Side-chain changes in a minibinder against a Micrococcales transferase

The target was a transferase from Micrococcales: MVRKAGRVEFEDDSGRVVRYDRHPNGGGLVSPRAVVDPDASIAPTAYVEEGAHVGRRTTVGEGSWVDQGVSVGVGVRVGGNVHLGPGTWVGDHARIGSRAKVGAGVVVEPGAHVGPDTLVPDGALVTGGRDARTAGRRDAA

The starting design was a 71-residue minibinder: SEEALLASFARAARRTTNEILAMGLTPAEFEALSQEKFDEFMALAGDNDDLKAIANFMFRRYEVKYRKMQQ

Predicted complex (target, then binder):
Amino acid sequence: MVRKAGRVEFEDDSGRVVRYDRHPNGGGLVSPRAVVDPDASIAPTAYVEEGAHVGRRTTVGEGSWVDQGVSVGVGVRVGGNVHLGPGTWVGDHARIGSRAKVGAGVVVEPGAHVGPDTLVPDGALVTGGRDARTAGRRDAA
Amino acid sequence: SEEALLASFARAARRTTNEILAMGLTPAEFEALSQEKFDEFMALAGDNDDLKAIANFMFRRYEVKYRKMQQ
Repeated sequence: MVRKAGRVEFEDDSGRVVRYDRHPNGGGLVSPRAVVDPDASIAPTAYVEEGAHVGRRTTVGEGSWVDQGVSVGVGVRVGGNVHLGPGTWVGDHARIGSRAKVGAGVVVEPGAHVGPDTLVPDGALVTGGRDARTAGRRDAA
Repeated sequence: SEEALLASFARAARRTTNEILAMGLTPAEFEALSQEKFDEFMALAGDNDDLKAIANFMFRRYEVKYRKMQQ
């Protein structure tokens, strides 16, 4: 018996055909050029774009968009309707609240929390608490 | 067919979002119309995860385009 391939193709916003494979854990749309650990959970309406990496035990909620070249570590919780902008790096065990809009080239330190409905500007550093005092030193300089 | 349904839905979503972008709406008008149209596409999608995913795809990308136009 031949199983359905689990491939989804459609025209994007520019009229180009895009292709995704349904991820075995959660059924989310994963680019053939992304690397998503089988133990990561990707919700059915979420996307993982080309060049992205998603580590084991990470969860990505409904409607969320892991953009091109994003790196998401191990055990990260990404809520619903989140956008992780291109090239952003999310450290292990970080938590990204629902509806957060994370810009391009952001660094979210391991264990750091981005609250729900938060806008994180391009290039920002989101620290994991104890490292927040490093940012305060910059202000003093 | 399923392929035809996905293609038709994607083209409709693309047409709708491109038309909205062309209207030159204020942020409040954009938010209201976008929510209304997104809800319509999600209702059409029903329980079909592929159609839901396409609606999310199209509307999320077009919101980014709108924000960049506002800069």

The site spanned target strands carrying Phe10, Tyr20 and Arg22, and loops carrying Asp13, Thr45, Tyr47, Glu49 and Trp65. The binder met this mix of aromatic and polar side chains with helix 3 (contacts from positions 49 to 67) and part of helix 1. All structures and binding effects here came from computation, not experiment.

With D50W and M58N, the binder was predicted to hold the target far less firmly than the starting design did. In helix 3, Asp50 had formed a salt bridge with target Arg22, and Met58 had rested against target Asp12 and Asp13. The mutant could not be placed reliably, so its contacts offered no explanation.

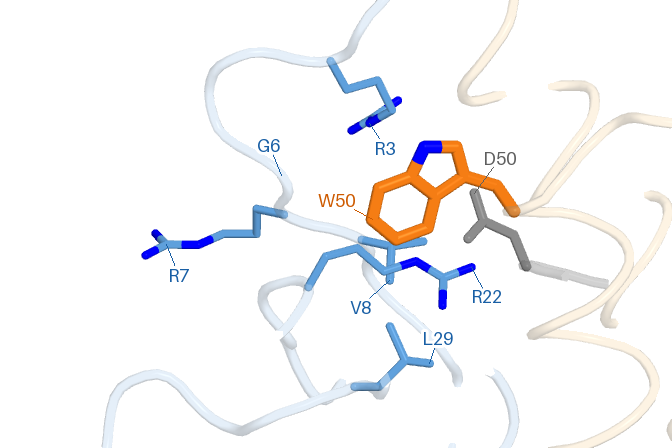
D50W near target Val8, Arg22 and Leu29, with the old side chain gray, the new one orange and target residues blue. The close-ups each come from a single predicted structure, whose polar contacts are dashed; a bond that most other predictions lack is treated as absent in the text.

As I read the prediction, R61N with R67V was a large loss for binding. Binder Arg61 had paired with target Asp13 and Glu49 and leaned on Trp65, whereas the short, neutral asparagine only grazed Asp13 and Trp65. Val67 removed a positive charge near target Lys101, but any relief was apparently outweighed, and helix 1 lost some packing too.

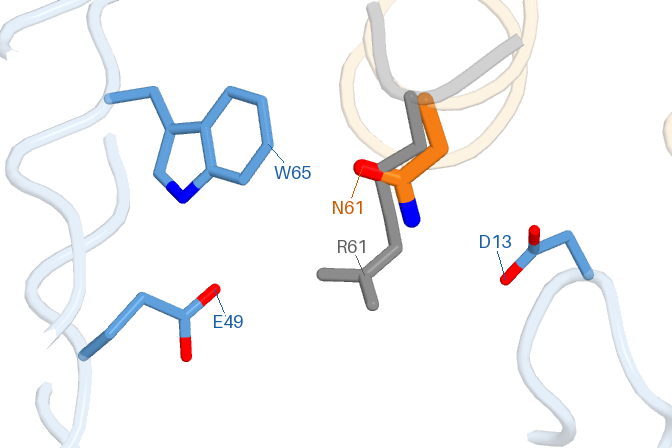
R61N beside target Asp13, Glu49 and Trp65.

The E2R and R60N mutant was computed to bind more strongly than the running best, and took its place. In helix 1, Arg2 hydrogen-bonded to the backbone of target Arg7, where glutamate had made no lasting contact. Binder Asn60 stayed against target Trp65 and traded a hydrogen bond to the Gly63 backbone for one to Tyr47. Either new bond could have helped.

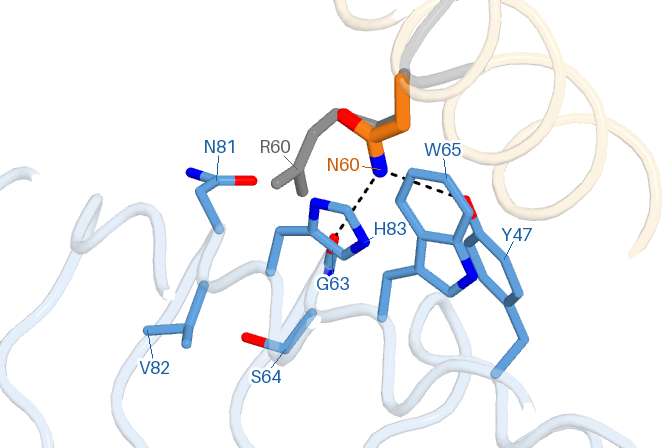
R60N among target Tyr47, Gly63 and Trp65.

The D50Y and F57M mutant showed greatly reduced predicted binding. Binder Tyr50 packed against target Val8, Arg22 and Leu29 but could not form the salt bridge. In mid-helix 3, Phe57 had touched target Phe10, Asp12, Val18, Tyr20 and Tyr47, of which methionine kept only the aromatics. The lost charge and the lost ring were both plausible causes.

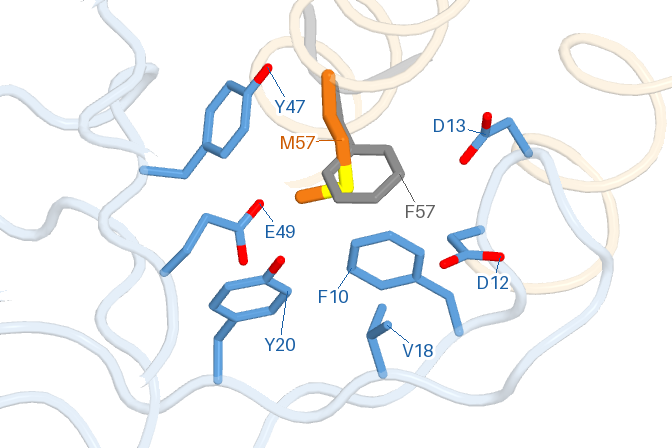
F57M among target Phe10, Tyr20 and Tyr47.

With L6I and Y62A, the binder was expected to hold the target more firmly, and both mutations were kept. Binder position 6 only brushed the target with either side chain, and position 62 had no steady contact, so neither explained the gain directly. Elsewhere, binder Asn56 gained a hydrogen bond to the backbone of target Thr45, and binder Met58 reached target Phe10.

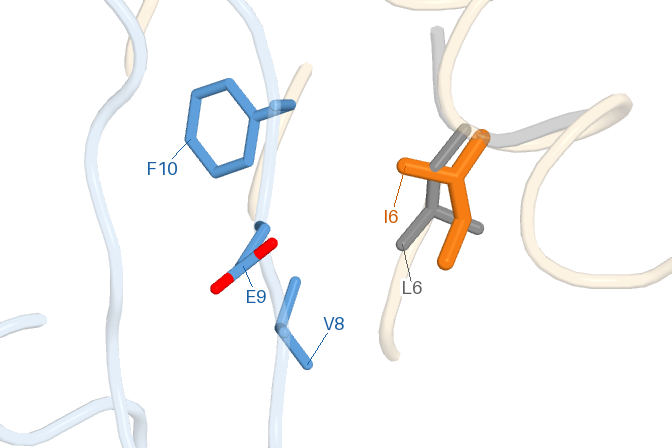
L6I beside target Val8, Glu9 and Phe10.

I took I54M with R61K to be a large predicted loss. Binder Met54 lay against target Phe10, as isoleucine had. Binder Lys61, although still positive, lost the salt bridges to target Asp13 and Glu49, which suggested that spanning these acids needed arginine's longer reach and broad guanidinium group. The recently gained contacts of binder Asn56 and Met58 also disappeared.

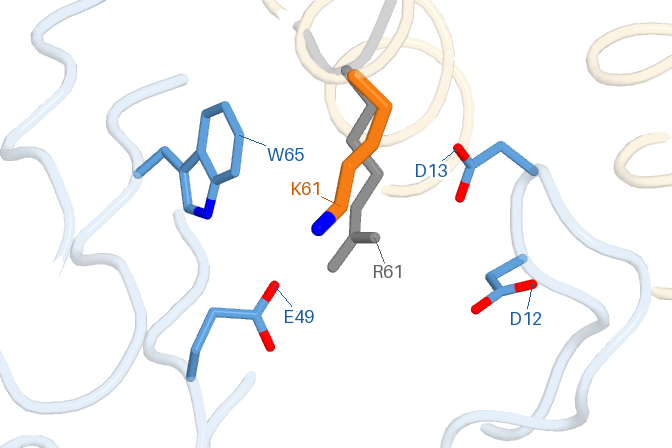
R61K near target Asp13, Glu49 and Trp65.

The D50E and R67K mutant was modelled to bind about as strongly as the running best, which stayed in place. Binder Glu50 preserved the bridge to target Arg22 and added packing, although the backbone of binder Asp49 lost its hydrogen bond to that arginine. Binder Arg67 had only skimmed target His83 and Lys101, so lysine's lack of contact probably cost little.

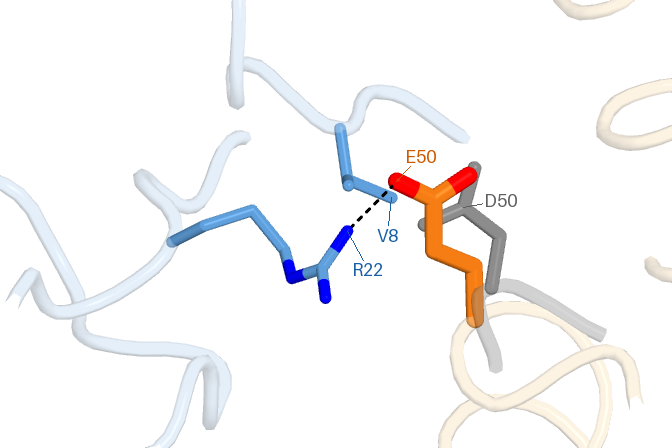
D50E beside target Val8 and Arg22.

The R11F and D50W mutant showed sharply reduced binding in the prediction. In helix 1, Arg11 had formed a salt bridge with target Glu11, while phenylalanine found no stable partner. Binder Trp50 lay against target Val8 and Arg22 without pairing charges. Bulk seemed a poor substitute for salt bridges, though the two effects could not be separated.

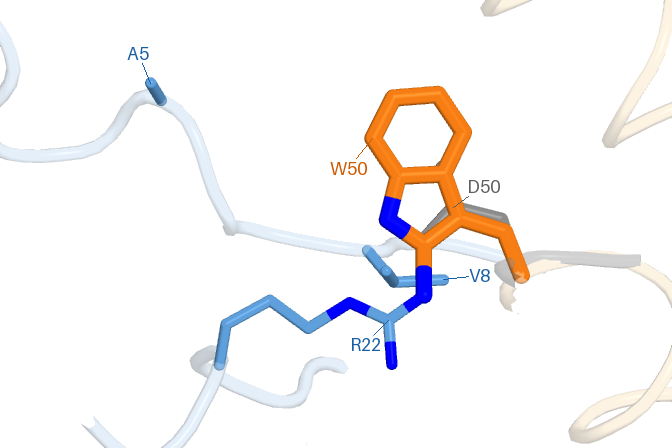
D50W near target Ala5, Val8 and Arg22.

With D50L and V64M, the modelled binder held the target less firmly. Its Leu50 touched target Val8 and Leu29, leaving Arg22 without the salt bridge or the hydrogen bond to binder Asp49. Binder Met64 kept valine's contact with target Trp65 and added His83, evidently without making up the difference.

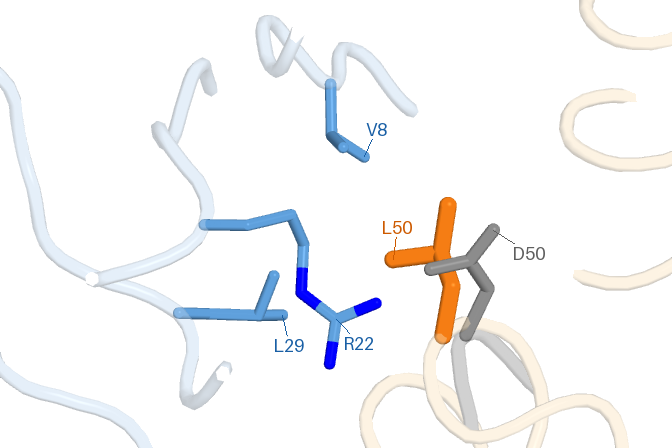
D50L among target Val8, Arg22 and Leu29.

By my reading, A53E with I54L was a large loss for computed binding. Binder Ala53 had nestled against target Leu29 and Thr45, and binder Ile54 against target Phe10. No dependable arrangement emerged for the mutant. A charged side chain crowding alanine's small space was a reasonable guess, but leucine's different branching might also have mattered.

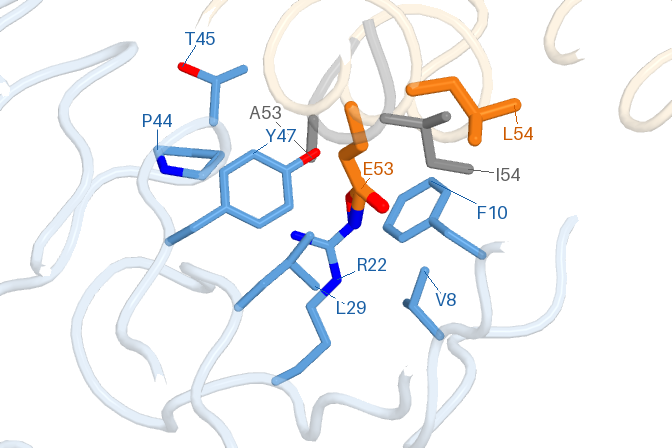
A53E and I54L near target Phe10, Leu29 and Thr45.

The M58Y and V64T mutant was predicted to bind less strongly than the running best. Binder Tyr58 retained methionine's packing and added hydrogen bonds to the backbone of target Glu11 and Asp12. However, binder Arg61 lost hold of target Asp13, and the more polar Thr64 of the binder hardly reached target Trp65. These losses probably outweighed the new bonds.

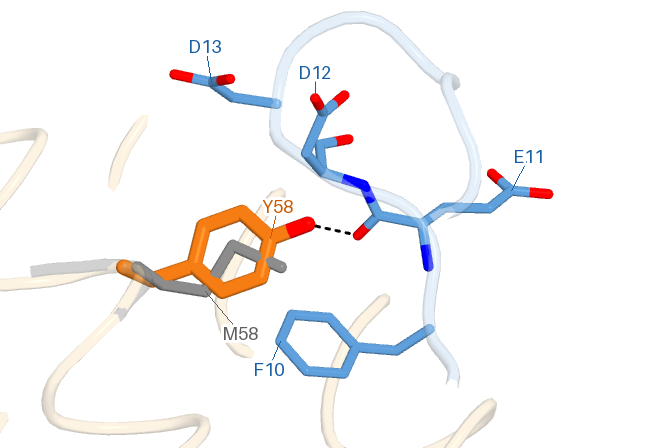
M58Y alongside target Phe10, Glu11, Asp12 and Asp13.

The A53N and F57W mutant showed much weaker computed binding. Binder Asn53 hydrogen-bonded to target Arg22 and the Pro44 backbone, while binder Trp57 kept phenylalanine's partners and hydrogen-bonded to target Tyr20. Yet the binder shifted, its Ala10 leaving target Phe10 and its Arg14 swapping a bridge with target Glu11 for one with Asp13. The larger side chains may have fitted only by displacing it.

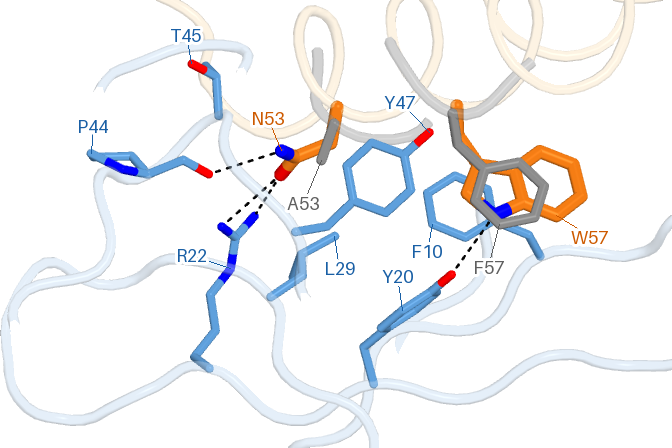
F57W and A53N among target Phe10, Tyr20, Arg22 and Pro44.

With N56F and E63D, the binder was predicted to grip the target more firmly, and this became the running best. Its Phe56 gave up asparagine's backbone hydrogen bond to target Thr45 and packed against both Thr45 and Gly63. The shorter binder Asp63 lost a salt bridge to target Lys101. The ring's packing seemed the likelier benefit, but neither mutation was tested alone.

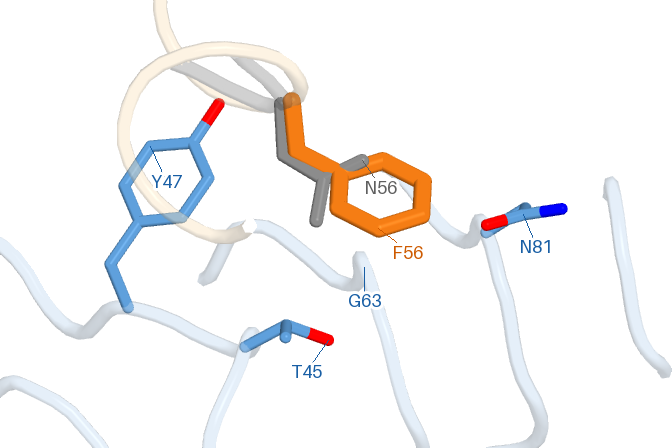
N56F beside target Thr45 and Gly63.

I saw F56E with F57N as a large predicted loss. Binder Glu56 hydrogen-bonded to target Asn81 but left Thr45, and binder Asn57 kept target Tyr47 while losing Phe10 and Asp12. Replacing adjacent rings with polar groups presumably stripped away much of the hydrophobic contact.

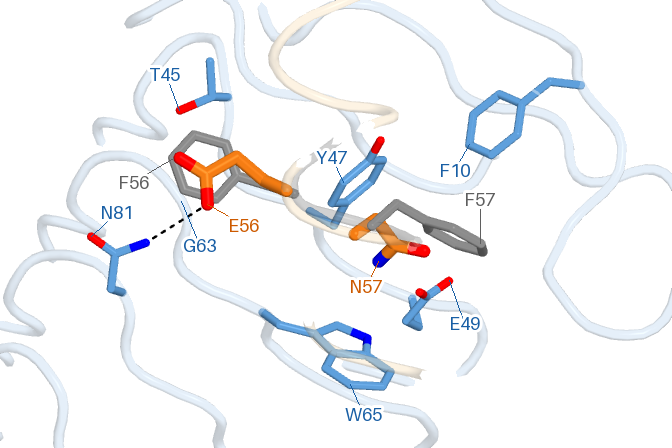
F57N and F56E near target Phe10, Thr45, Tyr47 and Asn81.

The R11Q and F57Q mutant was expected to bind less strongly than the running best. Binder Gln11 lost arginine's contact with target Glu11. Binder Gln57 still reached target Phe10 and Tyr47 and hydrogen-bonded to Tyr20, but left Asp12. An amide probably suited these aromatic neighbours less well than a ring.

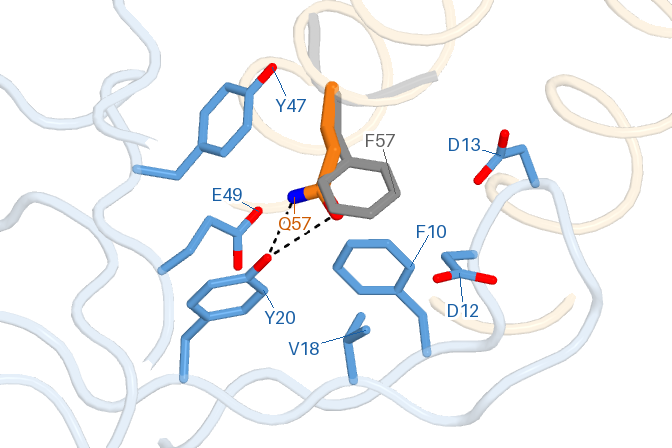
F57Q among target Phe10, Tyr20 and Tyr47.

The D50Q and V64E mutant showed reduced modelled binding. Binder Gln50 touched target Val8 and Arg22, as glutamate had earlier, but lacked the charge for a salt bridge. Binder Glu64 set a charge against target Trp65 and His83 in place of nonpolar valine. Either change could have hurt, and binder Arg2 and Asp49 also lost their hydrogen bonds.

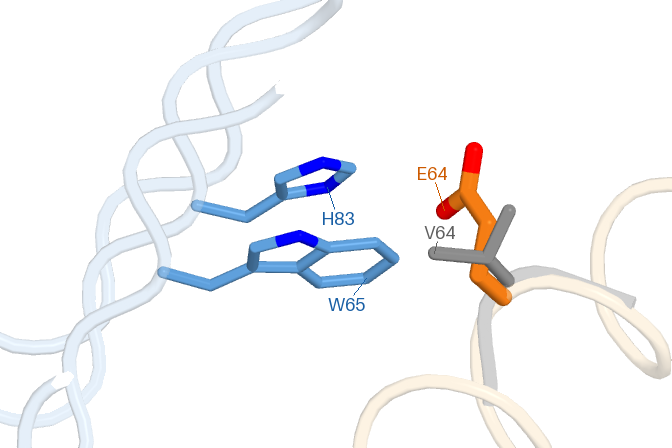
V64E beside target Trp65 and His83.

The best design overall carried E2R, L6I, N56F, R60N, Y62A and E63D. Its interface was confidently modelled, and it was predicted to bind far better than the start.

Its sequence was: SREALIASFARAARRTTNEILAMGLTPAEFEALSQEKFDEFMALAGDNDDLKAIAFFMFNRADVKYRKMQQ

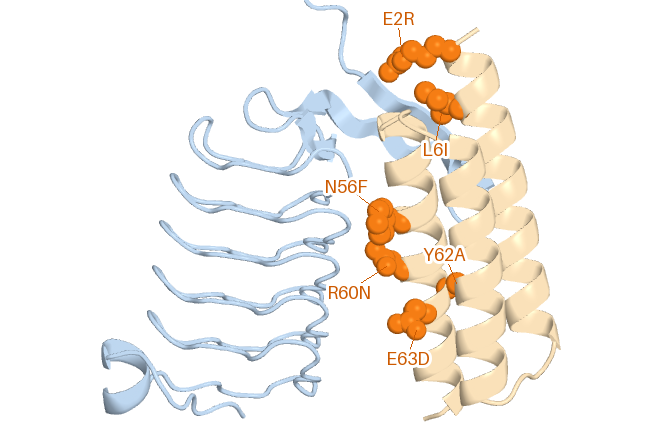
The whole final complex, with the target pale blue, the binder pale orange and side chains that differ from the start as orange spheres.

For this target, the predictions favored an interface carried by binder helix 3, with Phe57 against target Phe10 and Tyr47, Arg61 bridging target Asp13 and Glu49, and an acid at position 50 facing target Arg22. Around these, they favored a binder with a small Ala53, nonpolar Ile54, Met58 and Val64, a ring at 56 over target Thr45, and an asparagine at 60 bonding to target Tyr47. Arginines at 2, 11 and 14 supplied contacts from helix 1.

Because mutations came in pairs, each preference remained an inference. The predictions argued against neutral side chains at binder position 50, lysine or asparagine at 61, larger polar residues at 53, and every replacement tried for Phe57. Extra hydrogen bonds or packing seldom paid for disturbing the central salt bridges and aromatic contacts.